User: What surface does this minibinder cover on its target, an AraC-family transcriptional regulator from Actinomycetes?

Target: MGTLADEAHQANRLADLAITDSTIATVQNLAGALGISTRTVNRLTTKYVGLSPYTMIRRRRLQEATEWIRDNPDETLADVAVRYGFVDQAHLSREARTLLGLTLTDYRMRTIRP

Starting binder: MPLLWLFGDYAVIELNGKDYVYDLYDPDRQVTPGARILRKVEDGSVSRYYVRAADRRFLIVVEGNRAVLEEL

This is the structural model for those sequences.
């Protein structure tokens, strides 16, 4: 079976894991989950995905953080930052603002609505 | 390969290192240049958003907190 088809399927699996699996916190975790080297992870994601594995994992953590913010209105943003592996609230807020164009306060107010 | 993230009422399509952000609550609001919601169709608990990202077209199918992406 063609090595290109195998690599494309493996890249899809890498992306899916990085995006959906909350136990994947590092590129090393991702590599370990599939039994391949971090070099192979980087090569496949560069070739087939176009987004670094680090960026995919960080964005998933942001997605998880924003879900938690929605579901837990009483938790401070500082505690959410720590929970999802951001340096501090400012780091978490900067990531959200860069991607979504919103402050996390605005995000929280908007998503809590009925 | 295009990637999709869902952040509450926001969807993000990542294409070739660029992010296209969609406000699913206010479809007429354009968040990112080149990102437009062309049509929304609701069918029970499933919402389908027909969108444009630059010169490409996609369908985002949303049900609850889950979404899938299909290029058209």
């Amino acid at each position: 079976m063609g090595t290109l088809a195998d690599e494309a399927h493996q890249a899809n699996r890498l992306a899916d894991l990085a995006i959906t699996d909350s136990t994947i916190a590092t590129v090393q975790n991702l590599a370990g989950a599939l039994g391949i080297s971090t070099r192979t992870v980087n090569r496949l994601t560069t070739k087939y995905v176009g987004l670094s594995p680090y960026t995919m994992i960080r964005r998933r953590r942001l997605q998880e953080a924003t879900e938690w913010i929605r579901d837990n209105p009483d938790e401070t943003l500082a505690d959410v930052a720590v929970r999802y592996g951001f340096v501090d609230q400012a780091h978490l807020s900067r990531e959200a603002r860069t991607l979504l164009g919103l402050t996390l306060t605005d995000y929280r107010m908007r998503t809590i609505r009925p | 390969m295009p990637l999709l993230w869902l952040f509450g009422d926001y969807a993000v399509i990542e294409l070739n290192g660029k992010d296209y952000v969609y406000d699913l609550y206010d479809p007429d609001r354009q968040v990112t240049p080149g990102a437009r919601i062309l049509r929304k169709v609701e069918d029970g608990s499933v919402s389908r958003y027909y969108v444009r990202a630059a010169d490409r077209r996609f369908l985002i199918v949303v049900e609850g907190n889950r979404a899938v992406l299909e290029e058209l």

Expert: The binder's strands lie across a largely helical surface, from target N12 and I19, past L51 and R59, to L99 and R110. Every structure and outcome here comes from computation, not from an assay.

User: Binder L3 touches target I19, V49 and M56, and binder L6 hydrogen-bonds through its backbone to target Q63. How should L3F with L6I rank against the start, our current lead?

Expert: Below it in predicted binding. The variant has no reliable placement, and the paired swaps can't be judged separately here.

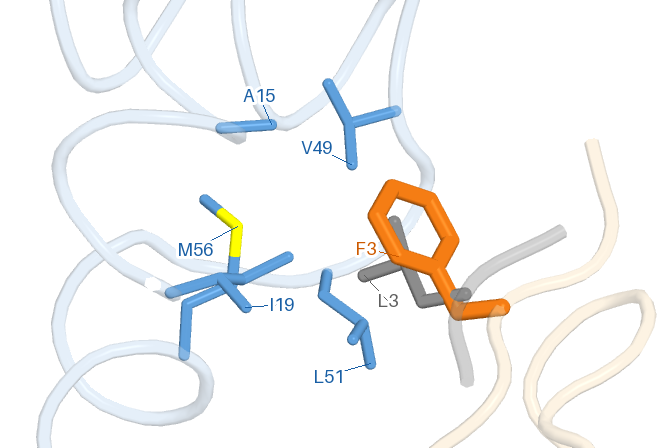
L3F near target I19, V49 and M56, with the old side chain gray, the new one orange and target residues blue. In every panel, a dashed line is a polar contact in that particular model; the discussion ignores those that don't recur across predictions.

User: Binder M1 touches target N12 and V49 and shares a backbone hydrogen bond with Y48. Would M1R outcompete the current lead?

Expert: Plausibly not; they are predicted to be evenly matched. Arginine trades those contacts for a salt bridge to target D16, apparently a fair exchange.

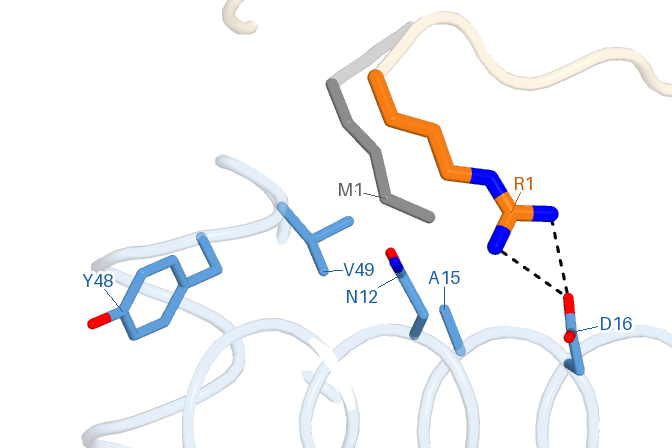
M1R with target N12, D16, Y48 and V49.

User: Binder V12 rests against target L99. What does V12A, together with L3F, do to the bound state?

Expert: It is greatly destabilised in the prediction, with no dependable pose. Alanine may leave a gap beside target L99, though both swaps could contribute.

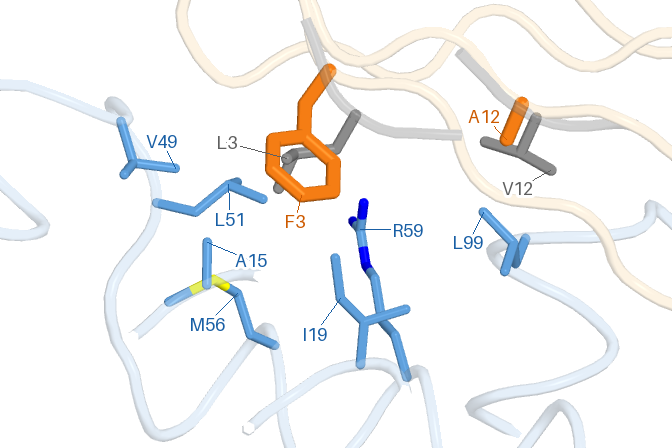
L3F and V12A with target I19, V49, M56 and L99.

User: Where does V12T rank, altering that same contact with target L99?

Expert: Below the current lead, as modelled. Threonine hydrogen-bonds to the backbone of target L99, which probably doesn't repay the loss of nonpolar packing.

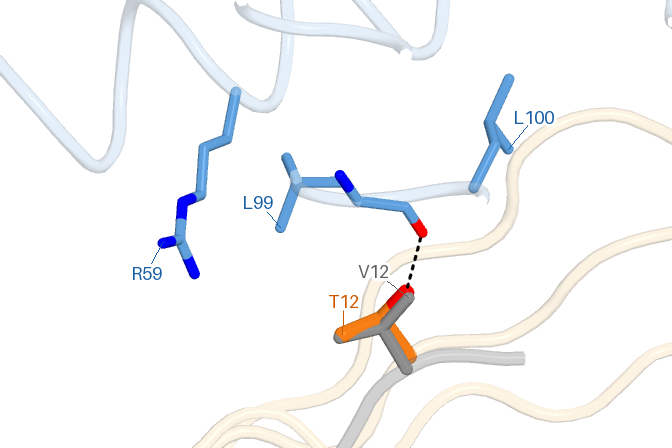
V12T with target R59, L99 and L100.

User: Would L3F alone, in leucine's place against target I19, V49 and M56, beat the current lead?

Expert: No, it is predicted to lose. The ring reaches target A15 and keeps I19 and V49 but leaves M56, suggesting a poorer fit. The larger drop with V12A added implies that valine matters too.

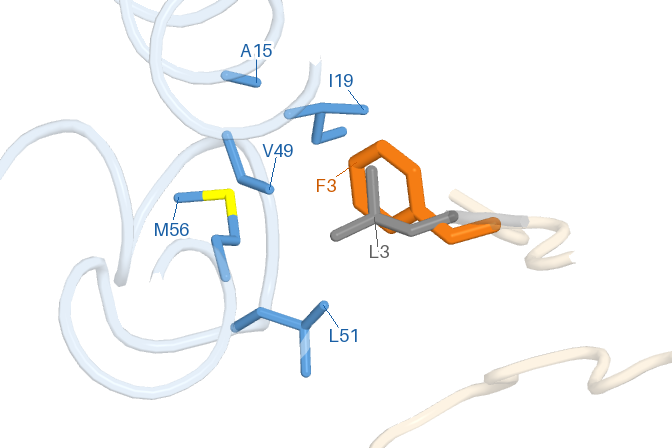
L3F with target A15, I19, V49 and M56.

User: Binder G17, in a loop, just grazes target G50. How does G17A affect the bound state?

Expert: The modelled stability is essentially unaltered. Alanine also only brushes target G50, so the methyl seems to add little.

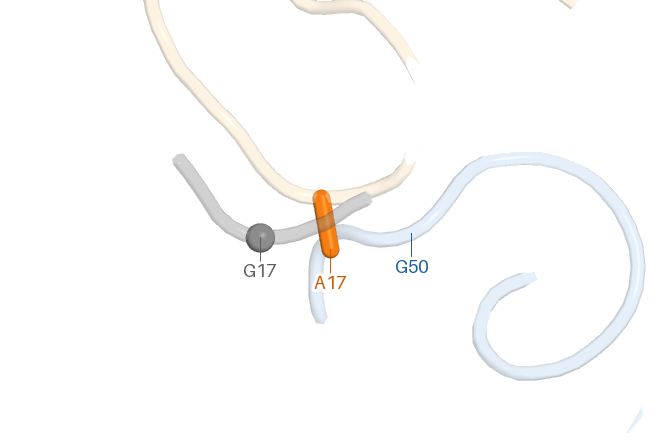
G17A beside target G50.

User: Binder W5, on the first strand, lies against target I19, L51 and R59. How does W5Y rank?

Expert: About level with the current lead in predicted binding. Tyrosine loses target L51 but keeps I19 and R59, touches R60 and hydrogen-bonds to the M56 backbone. Another aromatic ring evidently can serve.

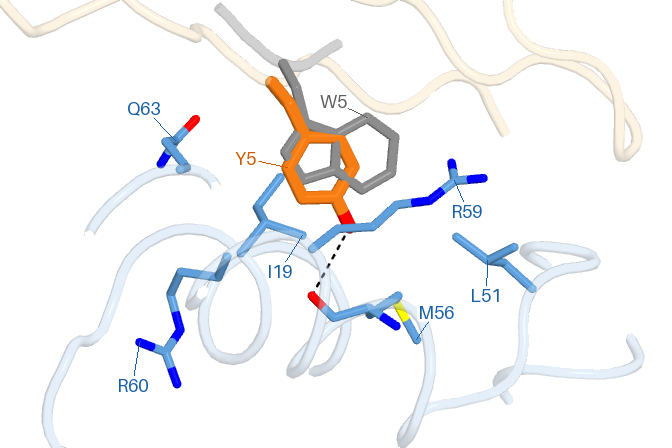
W5Y with target I19, L51, M56, R59 and R60.

User: Would L3Y, replacing the leucine against target I19, V49 and M56, outcompete the current lead?

Expert: No, it is expected to lose, and its placement is uncertain. With both phenylalanine and tyrosine falling short, this nonpolar patch probably prefers leucine's smaller, branched shape.

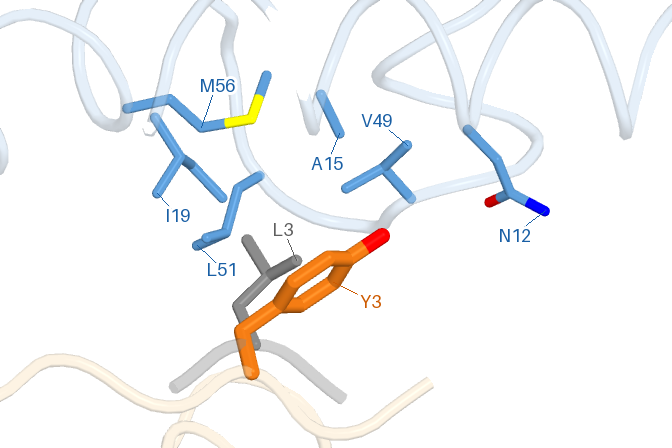
L3Y with target I19, V49 and M56.

User: Binder F7 nestles among target L62, Q63, L99 and L100. What is the impact of F7L?

Expert: The predicted bound state is destabilised. Leucine keeps target L62 and Q63 and picks up T66, but loses L99 and L100. It seems too small to span the pocket.

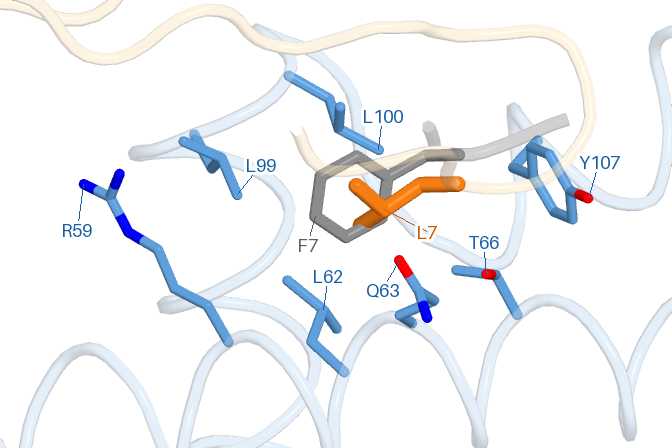
F7L with target L62, Q63, T66, L99 and L100.

User: How does F7W rank in that same pocket?

Expert: Below the current lead in the prediction. No trustworthy pose emerges, so crowding by the larger ring is only a guess.

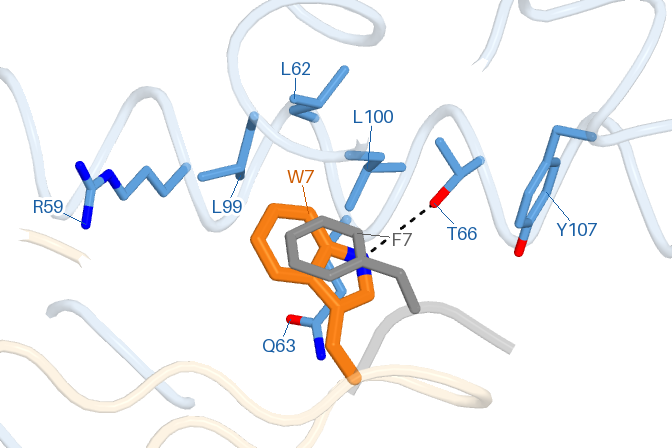
F7W with target L62, Q63, L99 and L100.

User: Would F7R, at the same spot, outcompete the current lead?

Expert: No, it is predicted to lose heavily. Its pose is unresolved, but a charge would be costly to bury among the target's leucines.

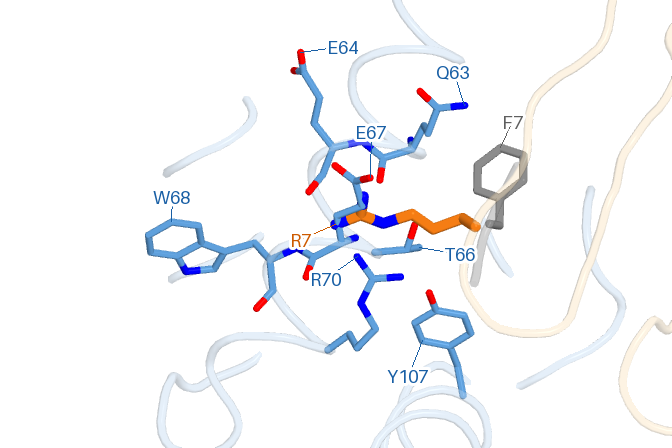
F7R laid onto the earlier design's pose, with target Q63, T66, E67 and R70.

User: Binder Y25, in a loop, leans on target R110. How does Y25F affect the bound state?

Expert: Its computed stability is about the same. Phenylalanine only skims target R110, so neither the hydroxyl nor close ring packing appears important.

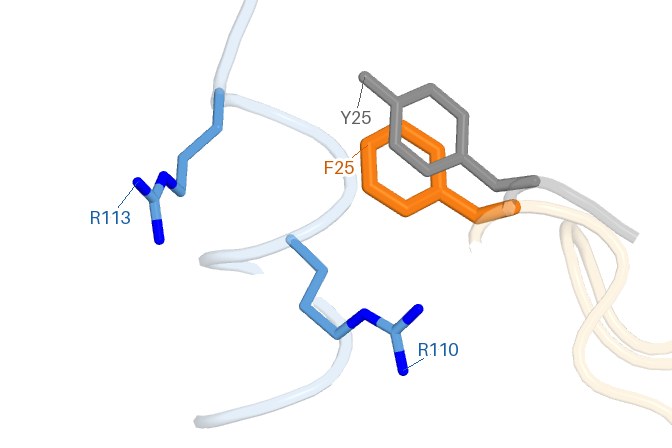
Y25F with target R110 and R113.

User: And how does Y25R rank, replacing that tyrosine beside target R110?

Expert: Above the current lead in predicted binding, so it takes over. Arginine hydrogen-bonds to the backbones of target R110 and R113 and lies along R110 and P114. Those bonds presumably outweigh having like charges close together.

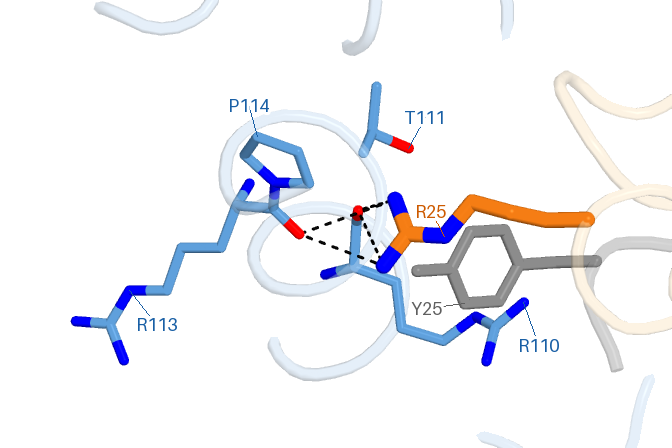
Y25R with target R110, R113 and P114.

User: Binder D19 forms a salt bridge with target R59 and touches L99. Would adding D19N beat the current lead?

Expert: No, it is predicted to lose. Asparagine keeps target L99 and hydrogen-bonds to the T98 backbone, while binder E14 pairs with target R59 instead. Binder Y10 and D23 also lose their polar bonds to target R110. Aspartate's charge may help hold the whole interface in register.

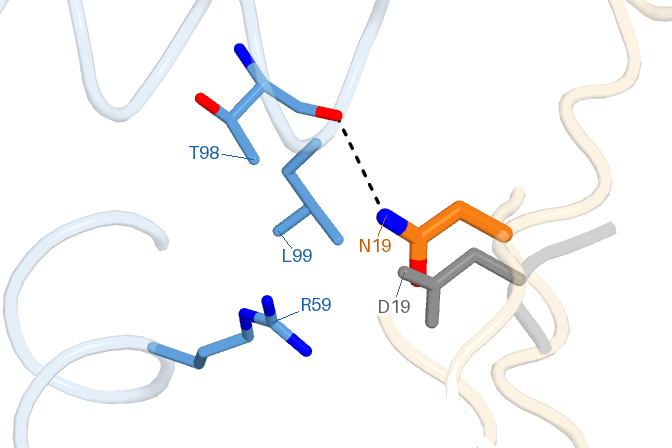
D19N with target R59, T98 and L99.

User: Binder L15 and R52 sit on strands and make no lasting target contact. What do L15V and R52Q together do to the bound state?

Expert: They stabilise it in the prediction, and both join Y25R in the current lead. Neither new residue engages the target steadily. Binder W5 shifts from target R60 toward L51, and binder Y10 loses its hydrogen bond to target R110. These changes don't explain the gain, and neither swap can be credited alone.

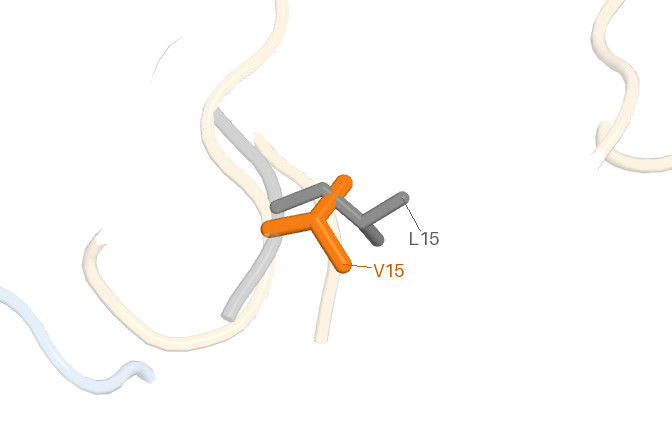
L15V, with no target residue near enough to draw.

User: Binder W5 now touches target I19, L51, M56, R59 and Q63. Where does W5F rank?

Expert: Roughly level with the current lead, as computed. Phenylalanine retains just target I19 and R59. Tyrosine kept those too, so they may be the contacts that count.

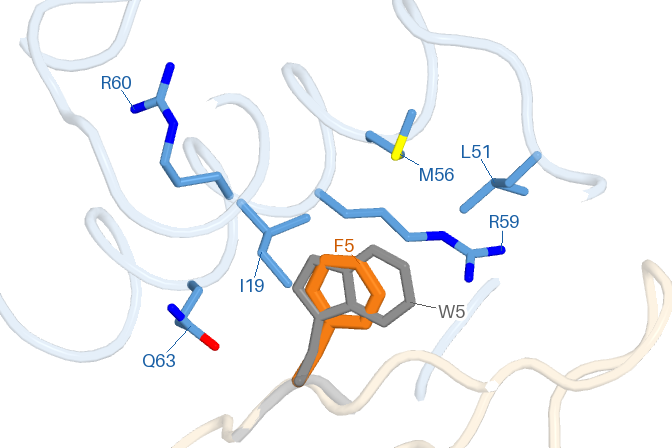
W5F with target I19, L51, M56, R59 and Q63.

User: Binder E14, on the second strand, touches target L51. Would E14F outcompete the current lead?

Expert: Yes, it is predicted to, and the swap is carried forward. The ring covers target G50 as well as L51, an uncharged patch that likely suits it better than a carboxylate.

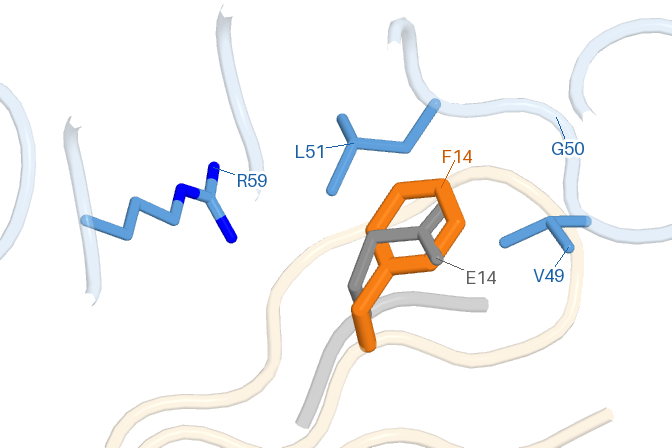
E14F with target V49, G50 and L51.

User: With binder W5 against target I19, L51, M56 and R59, what is the impact of W5T?

Expert: The modelled bound state is severely destabilised. Threonine reaches only target R59 and Q63, and farther off, binder R25 stops resting against target R110. Unlike the aromatics, it seems too short to cover target I19.

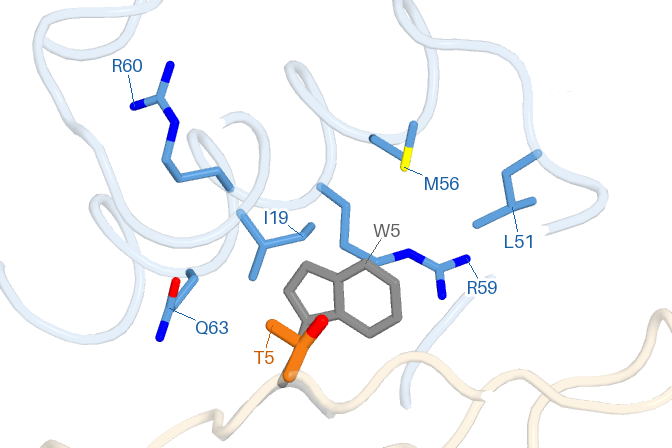
W5T with target I19, L51, M56, R59 and Q63.

User: Binder F7 fills its leucine-lined pocket, and binder R25 bonds to the backbones of target R110 and R113. How does F7A with R25L rank?

Expert: Far below the current lead in predicted binding. Alanine touches only target L100, while leucine touches target R110 without the hydrogen bonds. Either loss could matter, and their shares can't be separated.

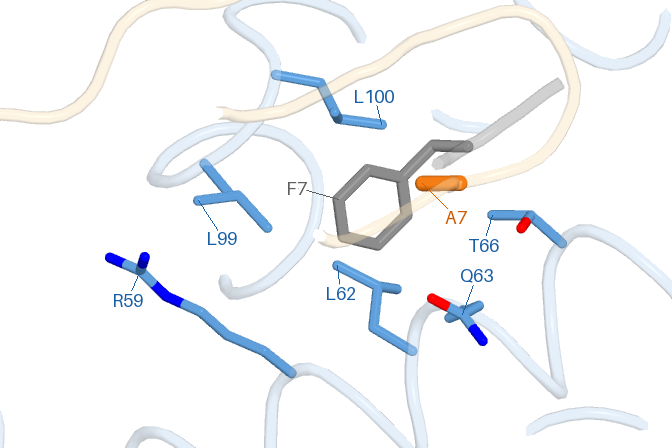
F7A with target L62, Q63, L99 and L100.

User: Which design comes out best overall?

Expert: The one carrying E14F, L15V, Y25R and R52Q. It is predicted to bind far better than the start, with a confidently modelled interface.

Final binder: MPLLWLFGDYAVIFVNGKDYVYDLRDPDRQVTPGARILRKVEDGSVSRYYVQAADRRFLIVVEGNRAVLEEL

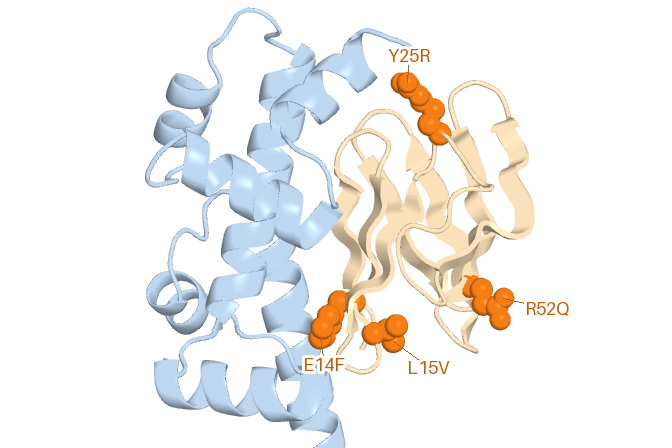
The final complex, with the target pale blue, the binder pale orange and side chains changed from the start as orange spheres.

User: So what does this target want from a binder?

Expert: The predictions favor a closely fitted nonpolar centre. That means leucine at binder position 3 against target I19, V49 and M56, an aromatic at 5 over target I19 and R59, and phenylalanine at 7 among target L62, L99 and L100. Valine suits position 12 beside target L99, and phenylalanine suits 14 over target G50 and L51.

Around that centre, they favor aspartate at 19 for target R59 and arginine at 25 for the backbone of target R110 and R113. V15 and Q52 are favored as a pair, for unclear reasons, while positions 1 and 17 tolerate the swaps tried.

The predictions argue against aromatics at 3, a small polar residue at 5, a smaller, larger or charged one at 7, a polar or smaller one at 12, and removing the charge at 19.